Mutations in a minibinder against a Halopiger DUF7344 protein

The target is a DUF7344 domain-containing protein from Halopiger.

Target sequence: MNTAEALTLLADTDRRRAVAALLETETTTIDALSERLADARRQDDAGVESDADRFERTKIGLIHDHLPRLADHGVLEYDARNGDVVLEDASDLEPYLAVDETTVSIAPQNE

Starting binder sequence: SKEIKEERDGGYRISLERFYKIVARKAKKAEPSEELKEEFKEVEKKYKYVSKMYDEFDDDDDPEELLDNMDELRSMMRSLDRKLRAQ

The two are predicted to dock like this:
């Protein structure tokens, strides 16, 4: 995938966090991923949305928009019925996920 | 019958097969403890059993049994994957 597509996929905060989570664990569930993303969004909450409503909206967004979009680009596979999400290939996205450890990795290179 | 097969084929098998490939790769790479080696052997045995049950599934068979065994395998793989990550 090209750079513009990668940046578009990662412009949404939930999609960015979902890819980062999968790079960590390679597998997850829709419920576990929804809970993780909803918890992260809670810090941005102005106090209008309940925890249950936030989880539900996050899960709907994952199932209806984010997981299909990421799967269409070959990043992950998912089973909406049983709730499994499995990493496929995020190599085109990794340069943009702040896993660029330039600030951290300067010292580990053999110089 | 066809609807059950399509749901079985598209939702369960493809997901479980990729999940199994990931878990098997991690188990081979991680040099697991004796206990985790035994657990992986049980996962592998269960995967083969479920795959055979899936391939032999007949329209007259109870789909609940196949689906229950797929759920059990999924649970076993989730558990093993968590332990491999923690090792």
């Amino acid at each position: 995938m090209n750079t513009a597509e990668a940046l578009t996929l990662l412009a949404d905060t939930d999609r960015r966090r979902a890819v980062a989570a999968l790079l960590e664990t390679e597998t997850t569930t829709i419920d576990a991923l929804s809970e993780r993303l909803a918890d992260a969004r809670r810090q941005d909450d102005a106090g209008v949305e309940s925890d249950a409503d936030r989880f539900e909206r996050t899960k709907i967004g994952l199932i209806h928009d984010h997981l299909p979009r990421l799967a269409d680009h070959g990043v992950l596979e998912y089973d909406a019925r049983n709730g499994d999400v499995v990493l496929e290939d995020a190599s085109d996205l990794e340069p943009y996920l702040a896993v660029d450890e330039t600030t951290v990795s300067i010292a580990p290179q053999n110089e | 019958s066809k609807e059950i097969k399509e749901e079985r084929d598209g939702g369960y098998r493809i997901s479980l097969e990729r999940f199994y490939k990931i878990v098997a790769r991690k188990a081979k790479k991680a040099e697991p403890s004796e206990e985790l080696k035994e657990e992986f052997k049980e996962v592998e045995k269960k995967y083969k059993y479920v795959s055979k049950m899936y391939d032999e599934f007949d329209d007259d068979d109870d789909p609940e049994e196949l689906l229950d065994n797929m759920d059990e395998l999924r649970s076993m793989m989730r558990s093993l994957d968590r332990k491999l990550r923690a090792q």

All structures and outcomes described here are computed predictions, and none has been verified by measurement.

1. The first design carries Lys26→Gln in binder helix 1, and predicted binding is greatly diminished. In the parent (the best design so far, here the starting sequence), Lys26 hydrogen-bonds to the backbone of target Thr25 and rests against target Glu26. With glutamine, the binder has no reliable placement on the target. Glutamine can also donate a hydrogen bond, but it is shorter and neutral, so reach or positive charge probably matters here.

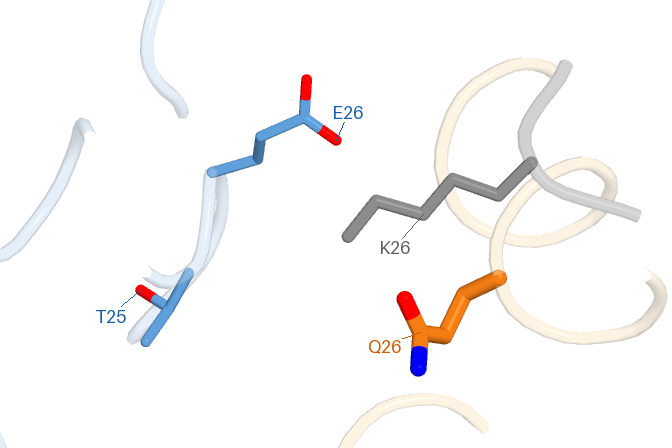
Lys26→Gln beside target Thr25 and Glu26, with the old side chain in gray, the new one in orange and target residues in blue. Only one of the repeated predictions is pictured each time, with dashes for its possible hydrogen bonds; a bond that most other predictions lack is treated as absent in the text.

2. Predicted binding by the Arg25→Glu variant trails that of the parent. Arg25, in helix 1, forms a salt bridge with Glu26 in a target loop. Glutamate cannot make that pairing, and the variant's position on the target becomes uncertain. Loss of the salt bridge is the likely cause, and the parent stands.

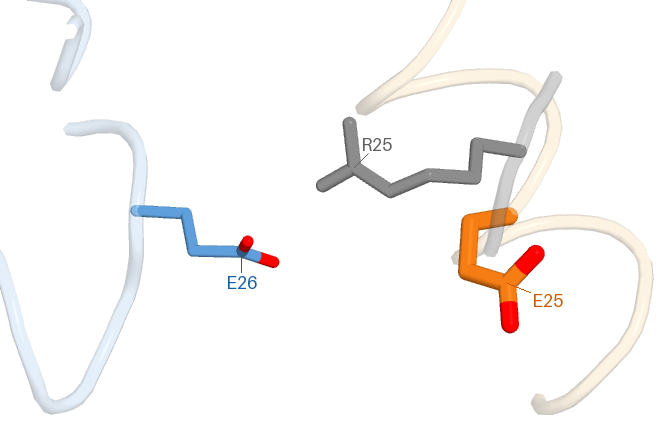
Arg25→Glu beside target Glu26.

3. When Ser15→Met is introduced into helix 1, predicted affinity rises sharply. The small serine only grazes target Asp79 and Asp84, whereas methionine lies across Glu77, Tyr78, Asp84 and Val86 on the target's strands. Its long, flexible, nonpolar side chain plausibly covers surface that serine leaves unused, including the hydrocarbon portions of the acidic residues. Elsewhere, binder Tyr12 gains packing on target Asp79 and a hydrogen bond to Asn82, and binder Asp71 forms a salt bridge with target Arg81, although binder Lys26 no longer rests on target Glu26. This design becomes the parent.

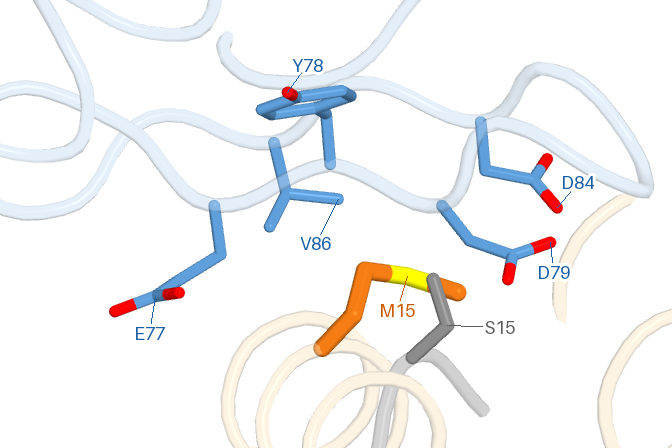
Ser15→Met with target Glu77, Tyr78, Asp79, Asp84 and Val86.

4. Tyr12→Ser, in helix 1, is likely a setback for binding. Serine keeps the hydrogen bond to target Asn82 and adds one to Asp79, but gives up tyrosine's packing on Asp79. Some contacts appear elsewhere, such as binder Arg78 against target Thr29, while binder Ile14 leaves target Glu77 and binder Arg18 loses its hydrogen bonds to the backbone of target Leu87 and Glu88. The ring may help seat the whole helix in a way that an extra hydrogen bond cannot. Tyr12 stays.

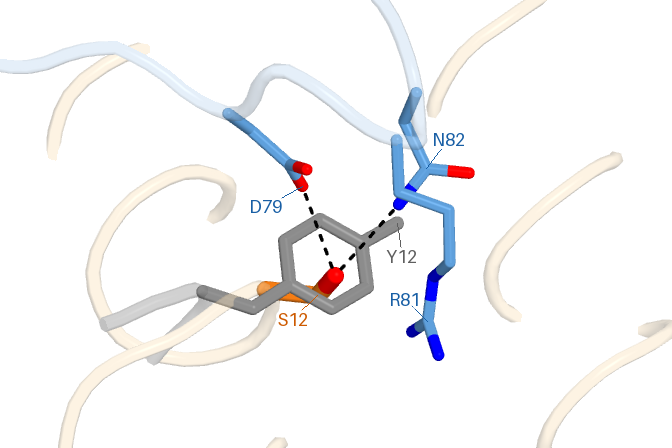
Tyr12→Ser with target Asp79, Arg81 and Asn82.

5. The next design combines Arg18→Asp and Arg25→Tyr in helix 1, and modelled binding is severely weakened. The parent's Arg18 lies along target Val86, Leu87 and Glu88, hydrogen-bonds to the backbone of the latter two, and forms a salt bridge with Glu88. Aspartate is short and has the same charge as Glu88, while tyrosine at 25 cannot form the salt bridge to target Glu26. No dependable complex emerges, and either mutation or both could be responsible.

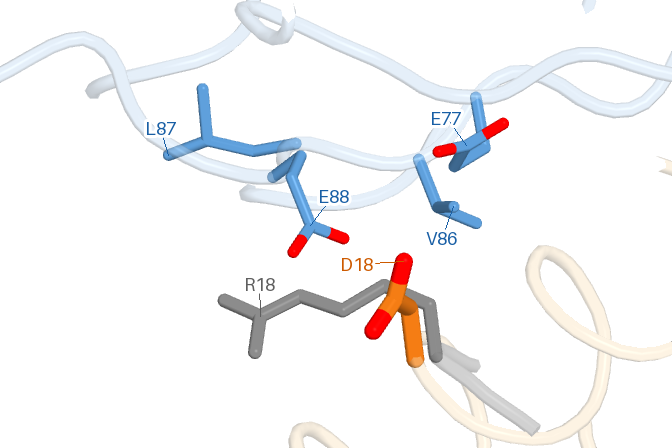
Arg18→Asp, with the variant laid onto the earlier design's pose, near target Glu77, Val86, Leu87 and Glu88.

6. The Arg25→His variant is predicted to bind far less well than the parent. Histidine is shorter than arginine and mostly uncharged at neutral pH, making it a poor partner for target Glu26, and the binding geometry is again unresolved. Since both histidine and glutamate lose ground, the missing arginine seems a better explanation than charge repulsion. The contacts do not explain why histidine costs more.

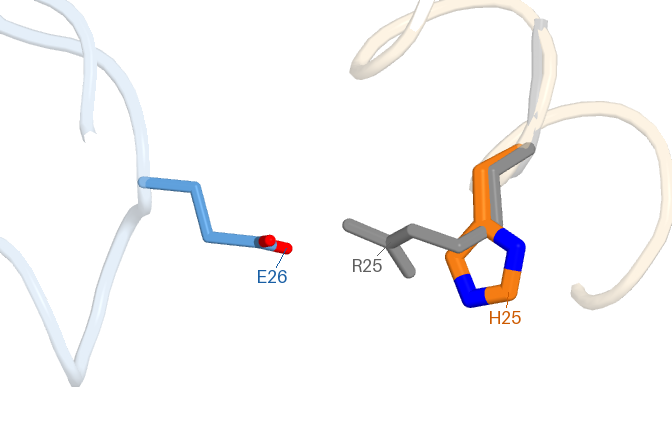
Arg25→His, with the variant laid onto the earlier design's pose, beside target Glu26.

7. With Arg18→Leu and Arg25→Tyr together in the binder, computed affinity falls steeply. Leucine could in principle pack against target Val86, but its side chain offers neither hydrogen bonds to the target backbone nor a charge for Glu88. The binder finds no well-defined placement. Avoiding an acid at 18 is thus not enough to rescue the pair, although Tyr25, present in both designs, prevents a separate judgment of position 18.

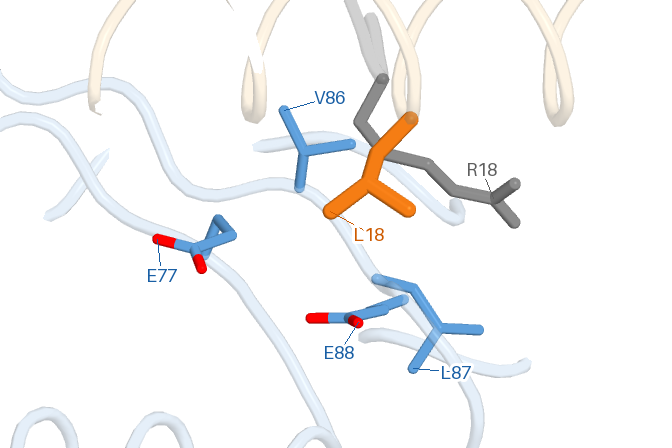
Arg18→Leu with target Glu77, Val86, Leu87 and Glu88.

8. Ile22→Val, in helix 1, is expected to impair binding substantially. Valine still touches target Glu26 and Thr27, as isoleucine does, and target Asp79 merely exchanges contact with binder Tyr12 for contact with Met15. These small shifts do not account for so large an effect. One possibility is that removing a methyl group loosens a close fit. Ile22 is retained.

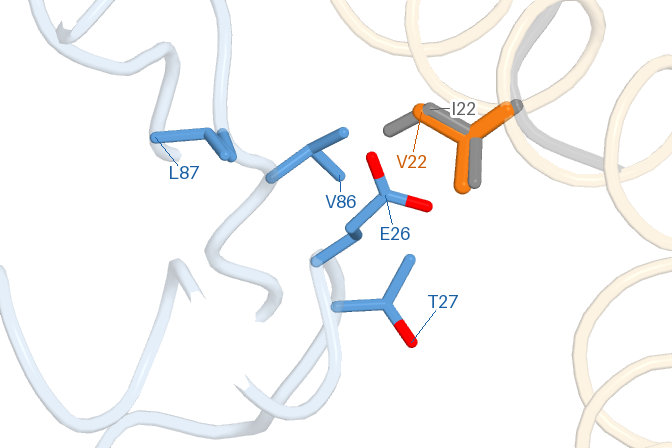
Ile22→Val with target Glu26, Thr27, Val86 and Leu87.

9. The following design carries Ile22→Phe, and predicted binding is markedly reduced. Where isoleucine sits against target Glu26 and Thr27, phenylalanine brings a larger, flat, rigid ring, and the complex can no longer be modelled with confidence. With a smaller and a larger side chain both faring badly, the site appears to select for shape as well as nonpolar character.

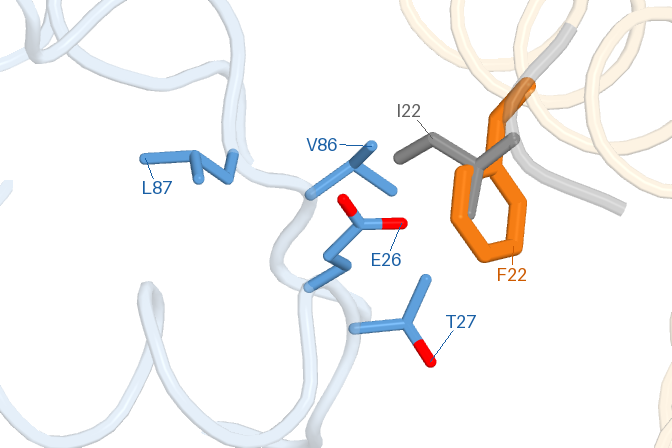
Ile22→Phe with target Glu26, Thr27, Val86 and Leu87.

10. Modelled binding by the variant with Arg25→Met and Leu67→Ala falls far short of the parent's. Methionine keeps some of arginine's length but has no charge for target Glu26. In helix 3, Leu67 rests against Arg81 in a target loop, a contact that alanine is probably too short to make. The variant's placement is uncertain. Its decline fits the other replacements of Arg25, but the share due to Ala67 is unknown.

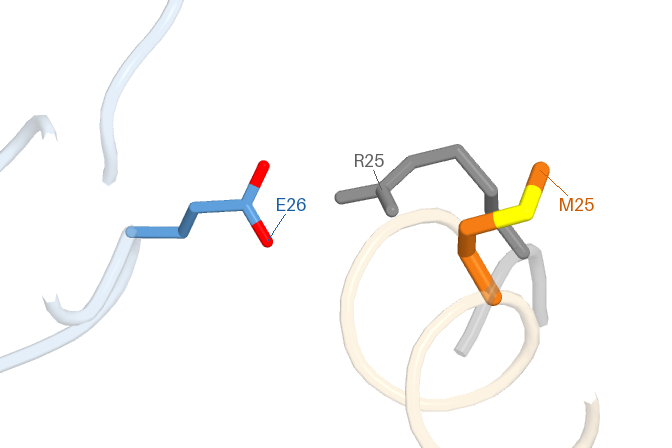
Arg25→Met beside target Glu26.

11. When Ile22→Met and Arg85→Gln enter together, predicted affinity drops sharply. In the parent, Ile22 contacts target Glu26 and Thr27, and Arg85, near the end of helix 3, hydrogen-bonds to Thr27. The variant yields no trustworthy arrangement. The earlier results at 22 cast suspicion on methionine, which lacks isoleucine's branch, but this design cannot separate the two mutations.

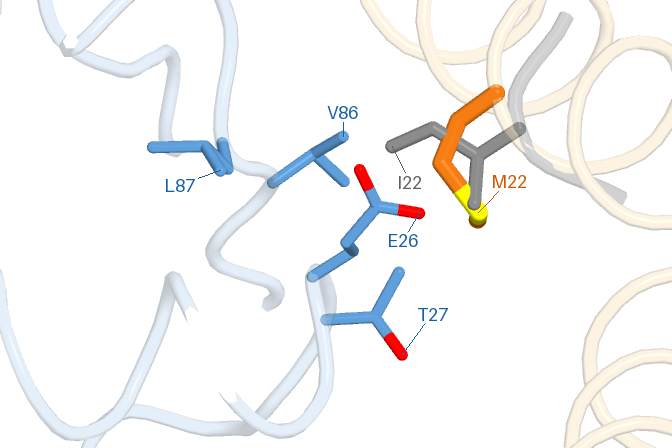
Ile22→Met with target Glu26, Thr27, Val86 and Leu87.

12. Phe19→Trp with Arg85→Gln is likely an improvement in binding. In helix 1, Phe19 lies against target Thr27 and Val86; tryptophan keeps these contacts and extends to Asp84, plausibly because its larger ring system covers more of the strand surface. Gln85 rests on target Thr25 in place of arginine's hydrogen bond to Thr27. Binder Met15 also reaches target Asp79, and binder Arg78 gains a hydrogen bond to the backbone of target Thr28. Neither mutation is tested alone, so the gain belongs to the pair, and both pass into the new parent.

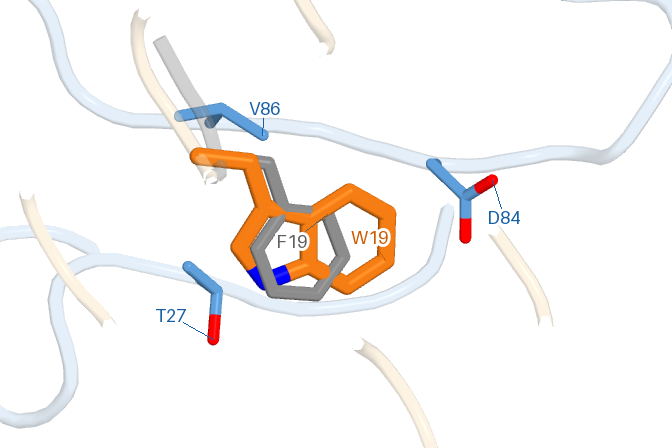
Phe19→Trp with target Thr27, Asp84 and Val86.

13. This design carries Met15→Arg, and computed binding is greatly diminished. Met15 spreads over target Glu77, Tyr78, Asp79, Asp84 and Val86. So many acids might seem to invite arginine, yet the variant has no convincing placement. As the earlier advantage over serine also suggests, this position probably depends on nonpolar packing, and a bulky charged group may be hard to bury there. Met15 stays.

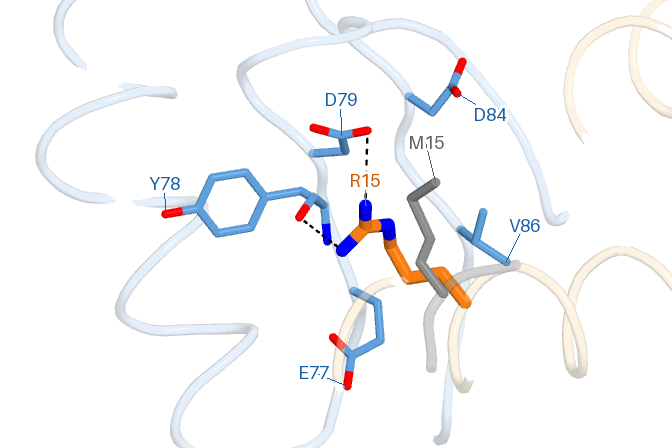
Met15→Arg with target Glu77, Tyr78, Asp79, Asp84 and Val86.

14. Predicted binding by the Ile14→Lys variant resembles that of the parent. Lysine, in helix 1, preserves isoleucine's packing against target Glu77 and adds a salt bridge to it. The new pairing brings no evident benefit, perhaps because it only repays the cost of drawing both charges away from water. The parent keeps Ile14.

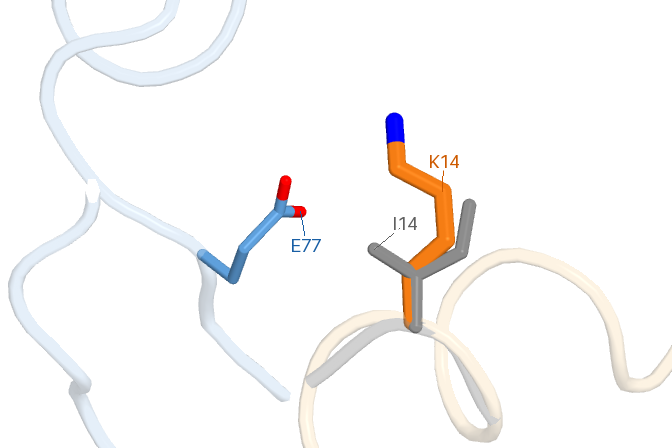
Ile14→Lys beside target Glu77.

15. With Glu7→Met and Ala27→Tyr in helix 1, expected affinity holds about level. Neither position makes lasting contact with the target before or after mutation, so the added nonpolar surface presumably has nothing on the target to engage. The mutations are not carried forward.

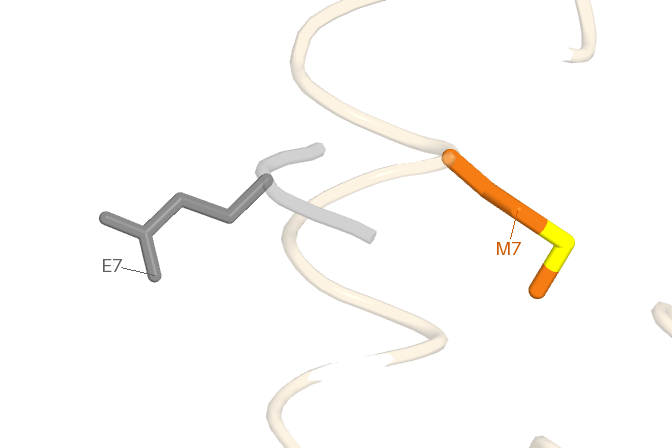
Glu7→Met, with the old binder laid onto the new pose and no target residue close enough to be drawn.

16. Trp19→Tyr with Asp71→Leu is likely a major setback for binding. Tyrosine still covers target Thr27 and Val86 but, like phenylalanine, misses Asp84. In helix 3, leucine merely rests on target Asn82, where aspartate provides a hydrogen bond to Asn82 and a salt bridge to Arg81. Binder Arg8 now lies near the like-charged target Arg81, binder Tyr12 moves its hydrogen bond from target Asn82 to Asp84, and binder Ile14 and Met15 both leave target Glu77. The interface appears to shift, and the loss cannot be assigned to either mutation alone.

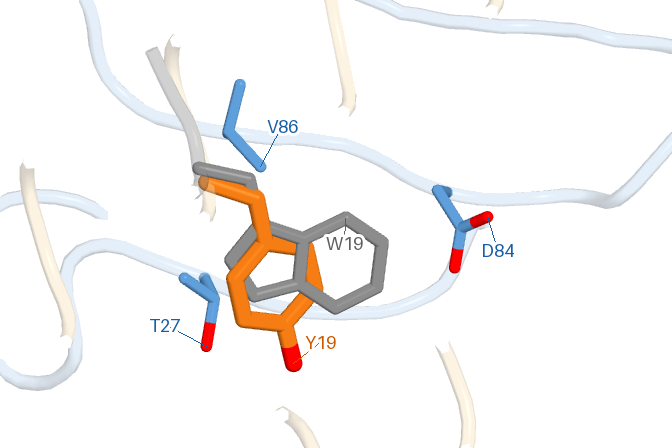
Trp19→Tyr with target Thr27, Asp84 and Val86.

The best design overall is design 12, which carries Ser15→Met, Phe19→Trp and Arg85→Gln. It is predicted to bind far better than the starting design, through a confidently modelled interface.

Final binder sequence: SKEIKEERDGGYRIMLERWYKIVARKAKKAEPSEELKEEFKEVEKKYKYVSKMYDEFDDDDDPEELLDNMDELRSMMRSLDRKLQAQ

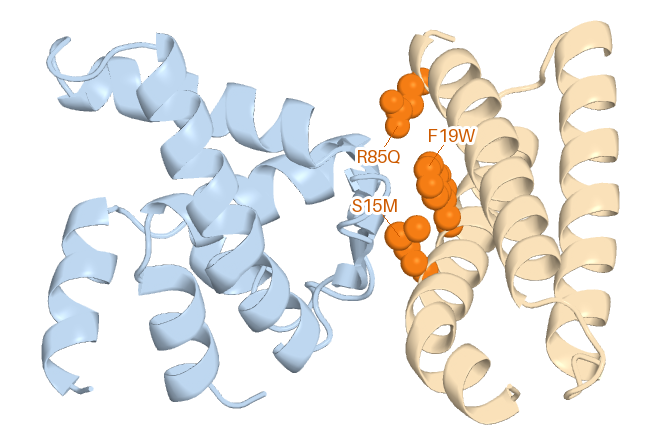
The whole final complex, with the target in pale blue, the binder in pale orange and the side chains that differ from the start as orange spheres.

The predictions favor a binder that lays well-fitted nonpolar side chains from helix 1 across the target's strands. Met15 has the clearest support, covering target Glu77 to Asp79, Asp84 and Val86. Position 22 prefers isoleucine against target Glu26 and Thr27, and position 12 prefers tyrosine to serine beside target Asp79 and Asn82. Trp19, spanning target Thr27, Asp84 and Val86, is favored in combination with Gln85.

Around this patch, the predictions favor long basic side chains: Arg25 for target Glu26, Lys26 for the backbone of target Thr25, and, on less direct evidence, Arg18 for target Glu88 and the adjoining backbone. Helix 3 supplies Leu67 and Asp71 against target Arg81, Arg74 and Arg78 paired with target Asp84, and Asp81 hydrogen-bonded to target Thr27, though none of these is tested alone. The predictions argue against shrinking or enlarging Ile22, removing the positive charge at 25 or 26, and placing arginine at 15. An extra salt bridge at 14, or added bulk at 7 and 27, is expected to bring little.